# Fitting a minibinder to mosquito Ficolin-1

Ficolin-1 from the *Culex pipiens* complex poses a mixed chemical problem: this site combines oily side chains that favor burial with polar backbone groups that need hydrogen-bond partners. All structures and outcomes here are computed predictions, untested by experiment.

Target sequence: MLSLPLREVLLLIAIVQYSIAELNTNYVQANSSSLQASSNLPRTCSPAINRFSGVQLIHPQPGFREPFEVLCDQEYEGGGWIVIQNRYDGSVHFYRDWDDYERGFGNMFGEFWLGLKQIHELTYSMRYELHIIVEDWDGIRAIAKYSDFLVAGPKEKYLLRSLGAFSGSAGDR

Starting 72-residue binder: MTKEEYLEEFHEYFKKFAKFSSKEQNSVLRILALAYILAKKVDNKEAMEEIESFIEFIKNNDLKKSKVIIKK

In silico complex, binder last:
């Protein structure tokens, strides 16, 4: 069965292609500049706008905060998911101090933590549900699902204000 | 439970769990520790039990992959 390595390679290719497109989105127009471009950015991951998983520039709070890049997962459960943490090969050390967890670390083409600053801005822009997906070396998965995920800002030390109802499984065995 | 007690409990729980976990579990365990304390604050015993069960799964298994994701 060779499907898992192929999926990972194709996902990696899609992420690279999307990131190259993001680097090339700077077009130089000598005309009068239009500043309405910020109104065209999606506020979250949406499979209707981009059907492929990959890095997307989003603007969760137009007029109040700056846009930032996120990794969208459009294949998991109908798509539209923002990845806030990804681990799969141990290439990035996650034993970090609090300042690193605030800013984020790693990179979106590998393992990463998005950052509490961005997570706060996301959860104060819209209502989000949260899934935590883990898998052991035998392929046994467990999923924790929370229906209402809300993280406070830096003045409140990123206090978790809400998680909503929990559901989940302890594995597929 | 006061806010200060809540934060103190979180820090002690996170320190204890992070000390004995693999490097790939820290962000997941931080979220789960916060989830447990919130469930305790609102006296949701069912959520507390389910979160404890998920933490026990993580502690008893050597994880290969983890992903934390959110959706509107």
């Amino acid at each position: 069965m060779l499907s898992l390595p192929l999926r990972e390679v194709l996902l990696l290719i899609a992420i690279v292609q999307y990131s190259i497109a993001e680097l090339n989105t700077n077009y130089v127009q000598a005309n009068s500049s239009s500043l309405q471009a910020s109104s065209n950015l999606p506020r979250t991951c949406s499979p209707a706008i981009n059907r492929f998983s990959g890095v997307q520039l989003i603007h969760p709070q137009p007029g109040f905060r700056e846009p930032f890049e996120v990794l969208c997962d459009q294949e998991y459960e109908g798509g539209g998911w923002i990845v806030i943490q990804n681990r799969y090969d141990g290439s990035v050390h996650f034993y970090r101090d609090w300042d690193d967890y605030e800013r984020g670390f790693g990179n979106m083409f590998g393992e990463f933590w998005l950052g509490l600053k961005q997570i706060h801005e996301l959860t104060y822009s819209m209502r989000y549900e949260l899934h935590i997906i883990v898998e052991d070396w035998d392929g046994i998965r467990a999923i924790a699902k929370y229906s209402d995920f809300l993280v406070a800002g830096p003045k409140e030390k990123y206090l978790l204000r809400s998680l909503g109802a929990f559901s989940g499984s302890a594995g597929d065995r | 439970m006061t806010k200060e007690e809540y934060l103190e409990e979180f820090h002690e729980y996170f320190k204890k769990f992070a000390k004995f976990s693999s490097k790939e579990q820290n962000s997941v365990l931080r979220i789960l520790a916060l989830a447990y304390i919130l469930a305790k604050k609102v006296d949701n015993k069912e959520a507390m039990e389910e979160i404890e069960s998920f933490i026990e799964f993580i502690k008893n298994n050597d994880l290969k992959k983890s992903k934390v994701i959110i959706k509107k």

Every change is in the binder, and each mutant is compared with its parent, the best design so far.

## Leucine 63 to phenylalanine, lysine 72 to methionine

What is your call on these changes: keep, cut, or indifferent? Cut; predicted binding worsens.

In the parent, loop residues Leu63 and Lys72 rest against target Val134 and against Thr44 and Met126, respectively. The mutant cannot be placed reliably, so contacts cannot explain the loss.

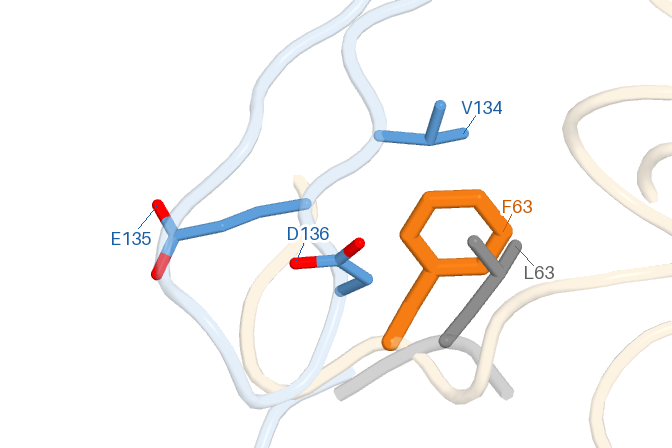
Leucine 63 to phenylalanine, overlaid on the parent's pose, with the old side chain gray, the new orange, and target Val134, Glu135 and Asp136 blue. Each close-up shows one of several predicted models, with close polar atoms joined by dashes; the text follows the consensus of the predictions, so the two can differ.

## Asparagine 26 to phenylalanine, lysine 71 to tyrosine

Does this pair raise binding? It doesn't; it lowers predicted binding.

Asn26 in helix 2 hydrogen-bonds to the target backbone at Phe94, as does strand residue Lys71 at Glu77 and Gly79. Aromatic replacements may forfeit those bonds, although the mutant's pose is uncertain.

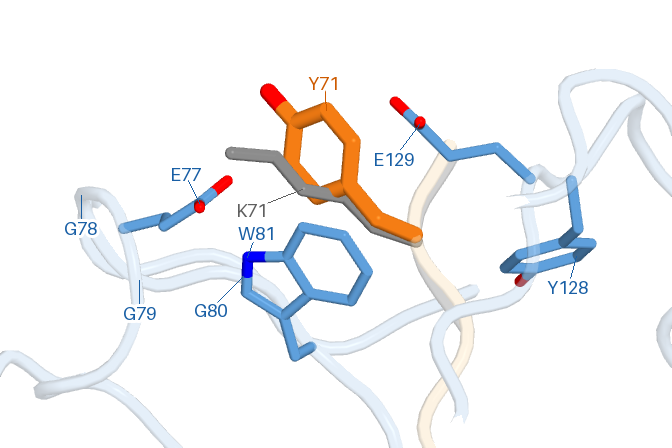
Lysine 71 to tyrosine, near target Glu77, Gly79 and Trp81.

## Aspartate 62 to phenylalanine, lysine 65 to phenylalanine

Is the interaction likely to be reinforced by these phenylalanines? No, it is predicted to be undermined.

Loop residue Asp62 lies against target Trp137, while strand residue Lys65 meets target Tyr88 and Glu135. Removing the positive charge near Glu135 could hurt, but no dependable pose confirms this.

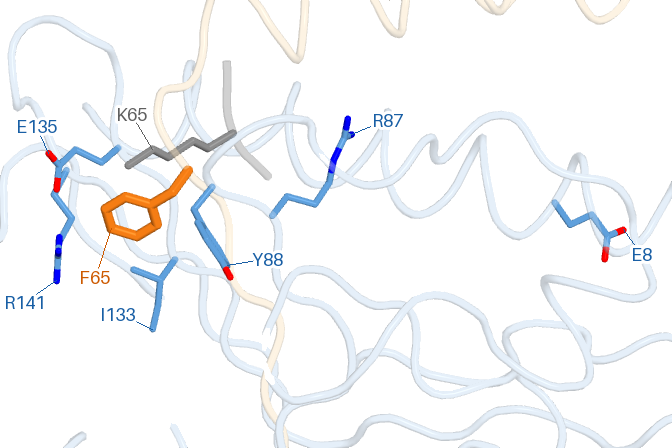
Lysine 65 to phenylalanine, near target Tyr88, Glu135 and Arg141.

## Tyrosine 6 to tryptophan, valine 68 to histidine

Your call on this mutant: keep, cut, or indifferent? Cut; computed binding worsens greatly.

Tyr6 in helix 1 touches target Leu159. Strand residue Val68 sits among target Ile84, Leu130 and Ile132, oily surroundings that probably suit polar histidine poorly. The new pose is unresolved, and either change could be responsible.

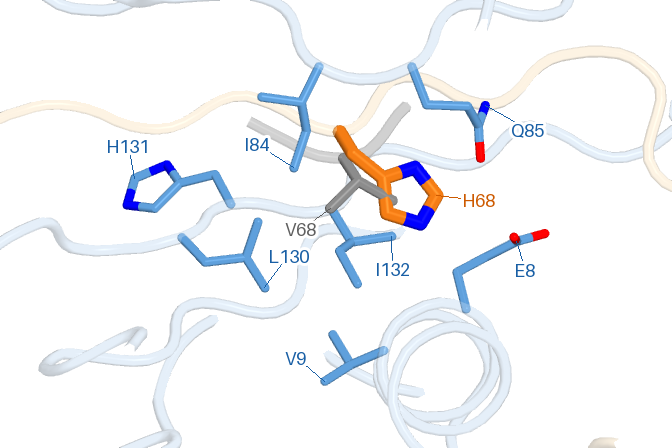
Valine 68 to histidine, near target Ile84, Leu130 and Ile132.

## Glutamate 24 to serine, arginine 30 to phenylalanine

Do these helix 2 changes raise binding? They do, by a large predicted margin, and both carry forward.

Arg30 only grazes target Trp98 and Tyr101, whereas Phe30 nestles against both, plus Trp113 and Leu116. This aromatic pocket plausibly prefers a ring to a charge. Ser24 largely loses Glu24's contact with target Arg87, while binder Lys3 gains contact with target Lys155 and Lys157.

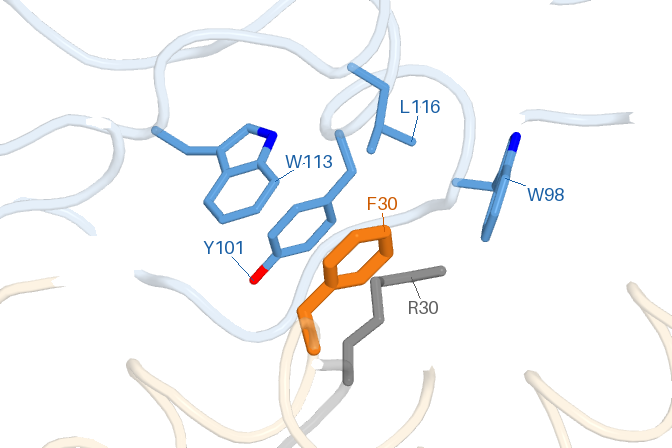
Arginine 30 to phenylalanine, near target Trp98, Tyr101, Trp113 and Leu116.

## Lysine 3 to alanine, leucine 38 to tyrosine

Are these changes likely to reinforce the interaction? Yes, modelled binding strengthens, and this mutant becomes the parent.

In helix 1, Ala3 gives up a hydrogen bond to the backbone of target Lys155 but may ease repulsion from Lys155 and Lys157. In helix 2, Tyr38 covers the same target stretch as leucine, Leu160 to Leu163. Binder His11 also reaches target Trp98. The contacts single out no cause.

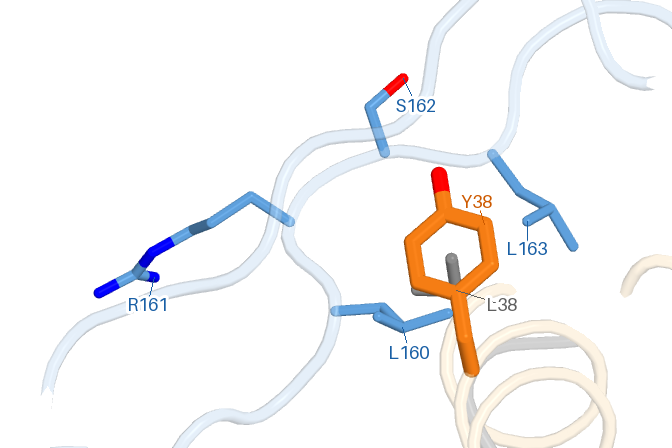
Leucine 38 to tyrosine, beside target Leu160 through Leu163.

## Asparagine 26 to isoleucine, phenylalanine 30 to alanine

Keep, cut, or indifferent for this pair? Cut; predicted binding falls sharply.

Ile26 leans on target Tyr95, where asparagine only skims Arg87 and Phe94. Ala30, however, loses all of phenylalanine's pocket contacts. The vacated pocket is the likeliest cause, though neither change is tested alone.

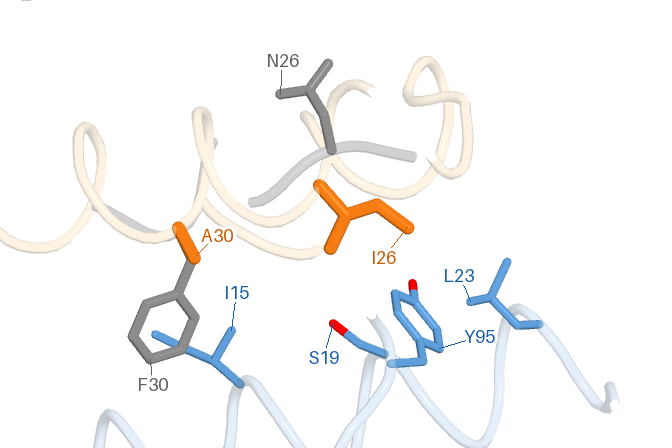
Phenylalanine 30 to alanine and asparagine 26 to isoleucine, with the parent overlaid on the new pose near target Ile15 and Tyr95.

## Asparagine 26 to glutamine, isoleucine 69 to leucine

Do these changes raise binding? They don't; predicted binding is about flat, so the parent stays.

Gln26, like asparagine, makes only glancing contact. In the strand, Leu69 trades target Ile82 and Val83 for Asp73 but retains Tyr76, Trp81, Ile133 and backbone pairing with His131, which may be enough.

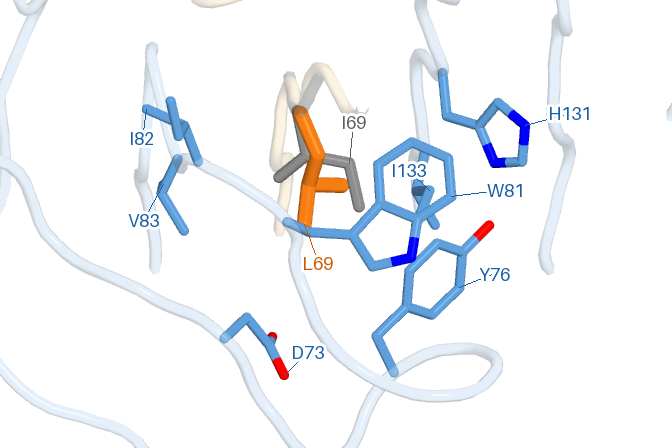
Isoleucine 69 to leucine, near target Tyr76, Trp81 and Ile133.

## Phenylalanine 57 to methionine, lysine 72 to tyrosine

Is this pair likely to reinforce the interaction? No, it is predicted to stay much as is, and neither change is kept.

In helix 3, Met57 retains target Ala142 but loses Val134 and Ile140. Terminal Tyr72 adds target Thr44 and Tyr128 to the existing Met126 contact. The effects may cancel, or both may be small.

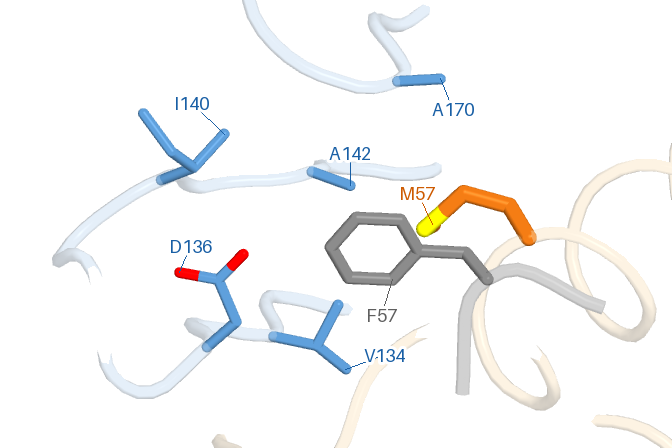
Phenylalanine 57 to methionine, near target Val134, Ile140 and Ala142.

## Glutamine 25 to glutamate, lysine 65 to tyrosine

How would you call these: keep, cut, or indifferent? Indifferent; computed binding hardly moves, and the parent remains.

In helix 2, Glu25 loses glutamine's contact with target Phe94. Tyr65 preserves lysine's contacts and adds hydrogen bonds to target Glu135 and Arg141. New bonds can bring little benefit when they merely replace bonds to water.

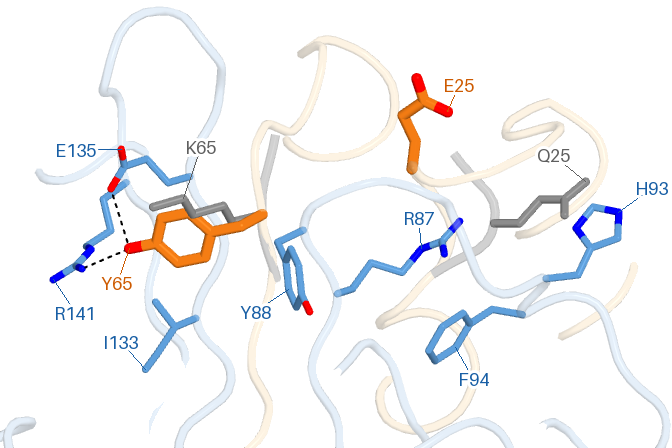
Lysine 65 to tyrosine and glutamine 25 to glutamate, near target Phe94, Glu135 and Arg141.

## Serine 24 to tryptophan, asparagine 26 to methionine

Does this combination raise binding? It doesn't; expected binding drops.

Trp24, like serine, only brushes target Arg87, so its bulk may go unburied. Met26 settles against target Phe94 and Tyr95, while binder Val28 loses target Ile132. These shifts do not clearly explain the decline.

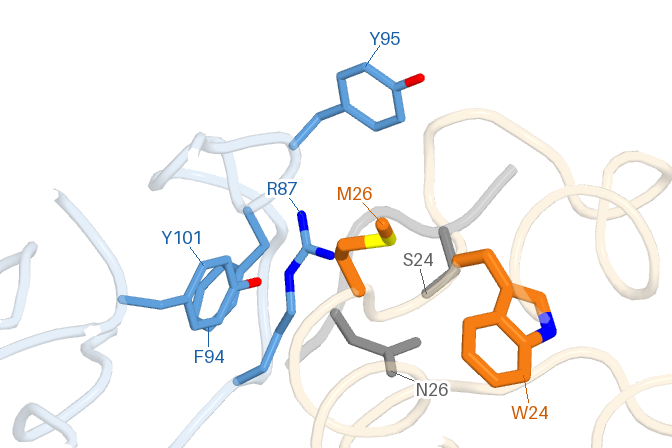
Serine 24 to tryptophan and asparagine 26 to methionine, near target Arg87, Phe94 and Tyr95.

## Lysine 23 to glutamate, valine 68 to isoleucine

Is the interaction likely to be reinforced by these changes? Yes, predicted binding improves, and both carry forward.

In helix 2, Lys23 has no lasting partner, whereas Glu23 hydrogen-bonds with the target loop at His93, Phe94 and Tyr95. Ile68 keeps valine's backbone pairing, adds a hydrogen bond to target Gln85, and may better fill the space by Ile84 and Ile132. Either change could supply the gain.

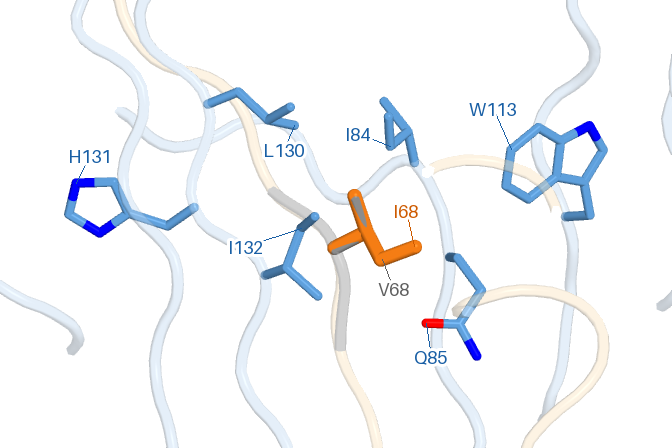
Valine 68 to isoleucine, near target Ile84, Gln85 and Ile132.

## Phenylalanine 30 to isoleucine, isoleucine 68 to leucine

What is your call here: keep, cut, or indifferent? Cut; modelled binding is far worse.

Ile30 retains target Tyr101 but loses Trp98, Trp113 and Leu116, while Leu68 keeps isoleucine's contacts. This points toward position 30, where oiliness without a broad ring seems insufficient, although leucine's weaker preference for strands could contribute.

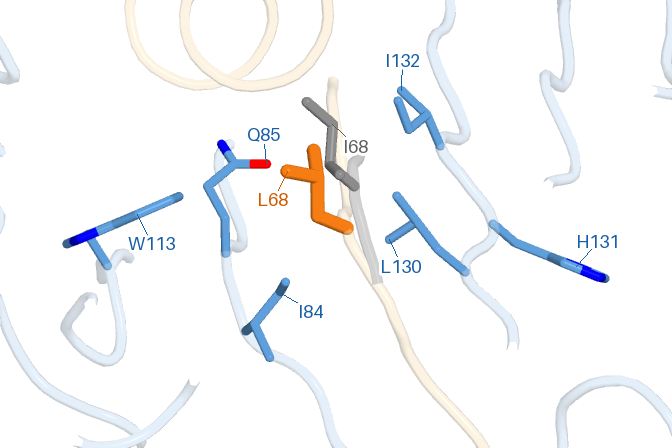
Isoleucine 68 to leucine, near target Ile84, Gln85 and Ile132.

## Alanine 3 to proline, lysine 72 to proline

Do these prolines raise binding? They don't; predicted binding is roughly level, and neither is kept.

Pro3 adds target Lys155 to alanine's Glu156 contact, and Pro72 adds target Thr44 and Tyr128. Binder Lys71 loses its hydrogen bond to target Glu77. Proline's rigidity is probably tolerable so near the chain ends.

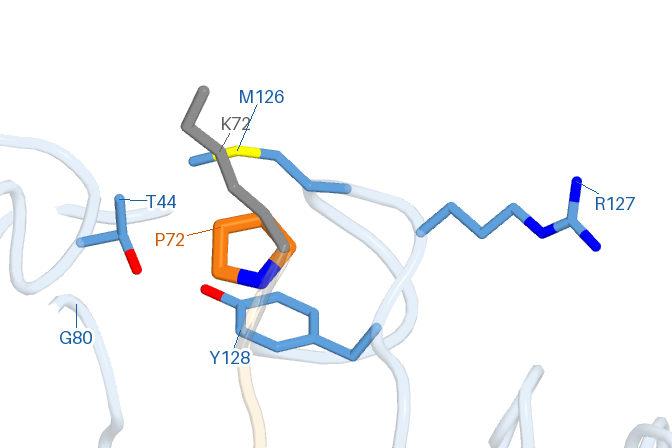
Lysine 72 to proline, near target Thr44, Met126 and Tyr128.

## Phenylalanine 54 to methionine, lysine 72 to proline

Is this combination likely to reinforce the interaction? No, the prediction is that it weakens.

In helix 3, Met54 keeps target Ala142 through Ala144 but loses the ring's contact with Ile132. Pro72 makes the same contacts as in the previous, neutral mutant, so suspicion falls on position 54, without proof.

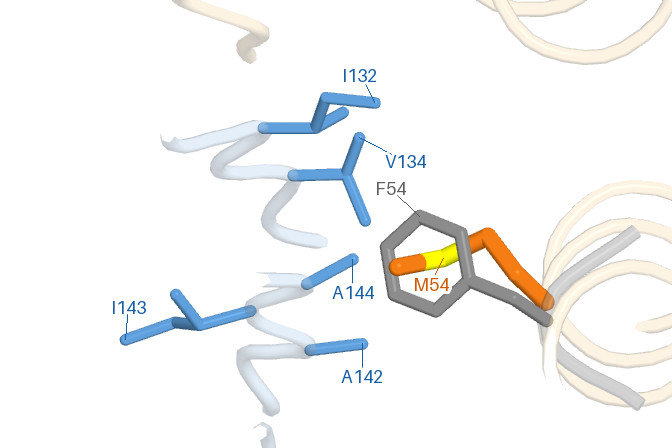
Phenylalanine 54 to methionine, near target Ile132, Ala142 and Ala144.

## The final design and what the target wants

The best design combines lysine 3 to alanine, lysine 23 to glutamate, glutamate 24 to serine, arginine 30 to phenylalanine, leucine 38 to tyrosine and valine 68 to isoleucine. Its interface is confidently modelled, and its predicted binding is far better than at the start.

Final sequence: MTAEEYLEEFHEYFKKFAKFSSESQNSVLFILALAYIYAKKVDNKEAMEEIESFIEFIKNNDLKKSKIIIKK

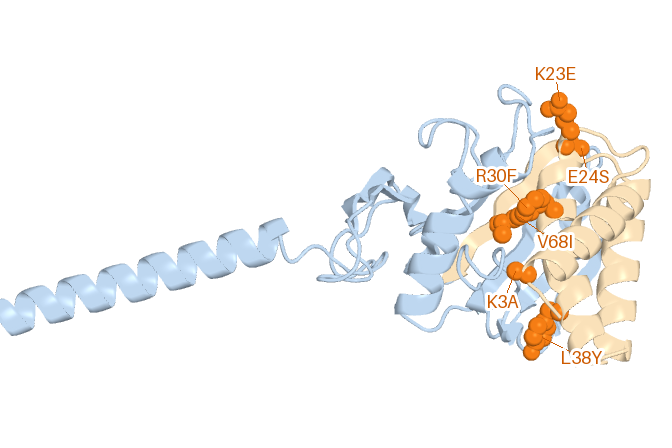
The final complex, with the target pale blue, the binder pale orange and changed side chains as orange spheres.

The predictions favor an aromatic ring at binder position 30, against target Trp98, Tyr101, Trp113 and Leu116. They also favor a strand at binder positions 64 to 71 that pairs with the target backbone and presents branched, oily side chains at 68 to 70. Binder Phe54 appears worth preserving. Glutamate at 23, bonding to the target's His93 loop, and tyrosine at 38 belong to improved mutants, though neither is tested alone.

The predictions argue against smaller side chains at 30 and histidine at 68. Every mutant with an oily replacement for binder Asn26 also fares worse, always alongside another change. Extra contacts at binder positions 65 and 72 bring no evident predicted gain.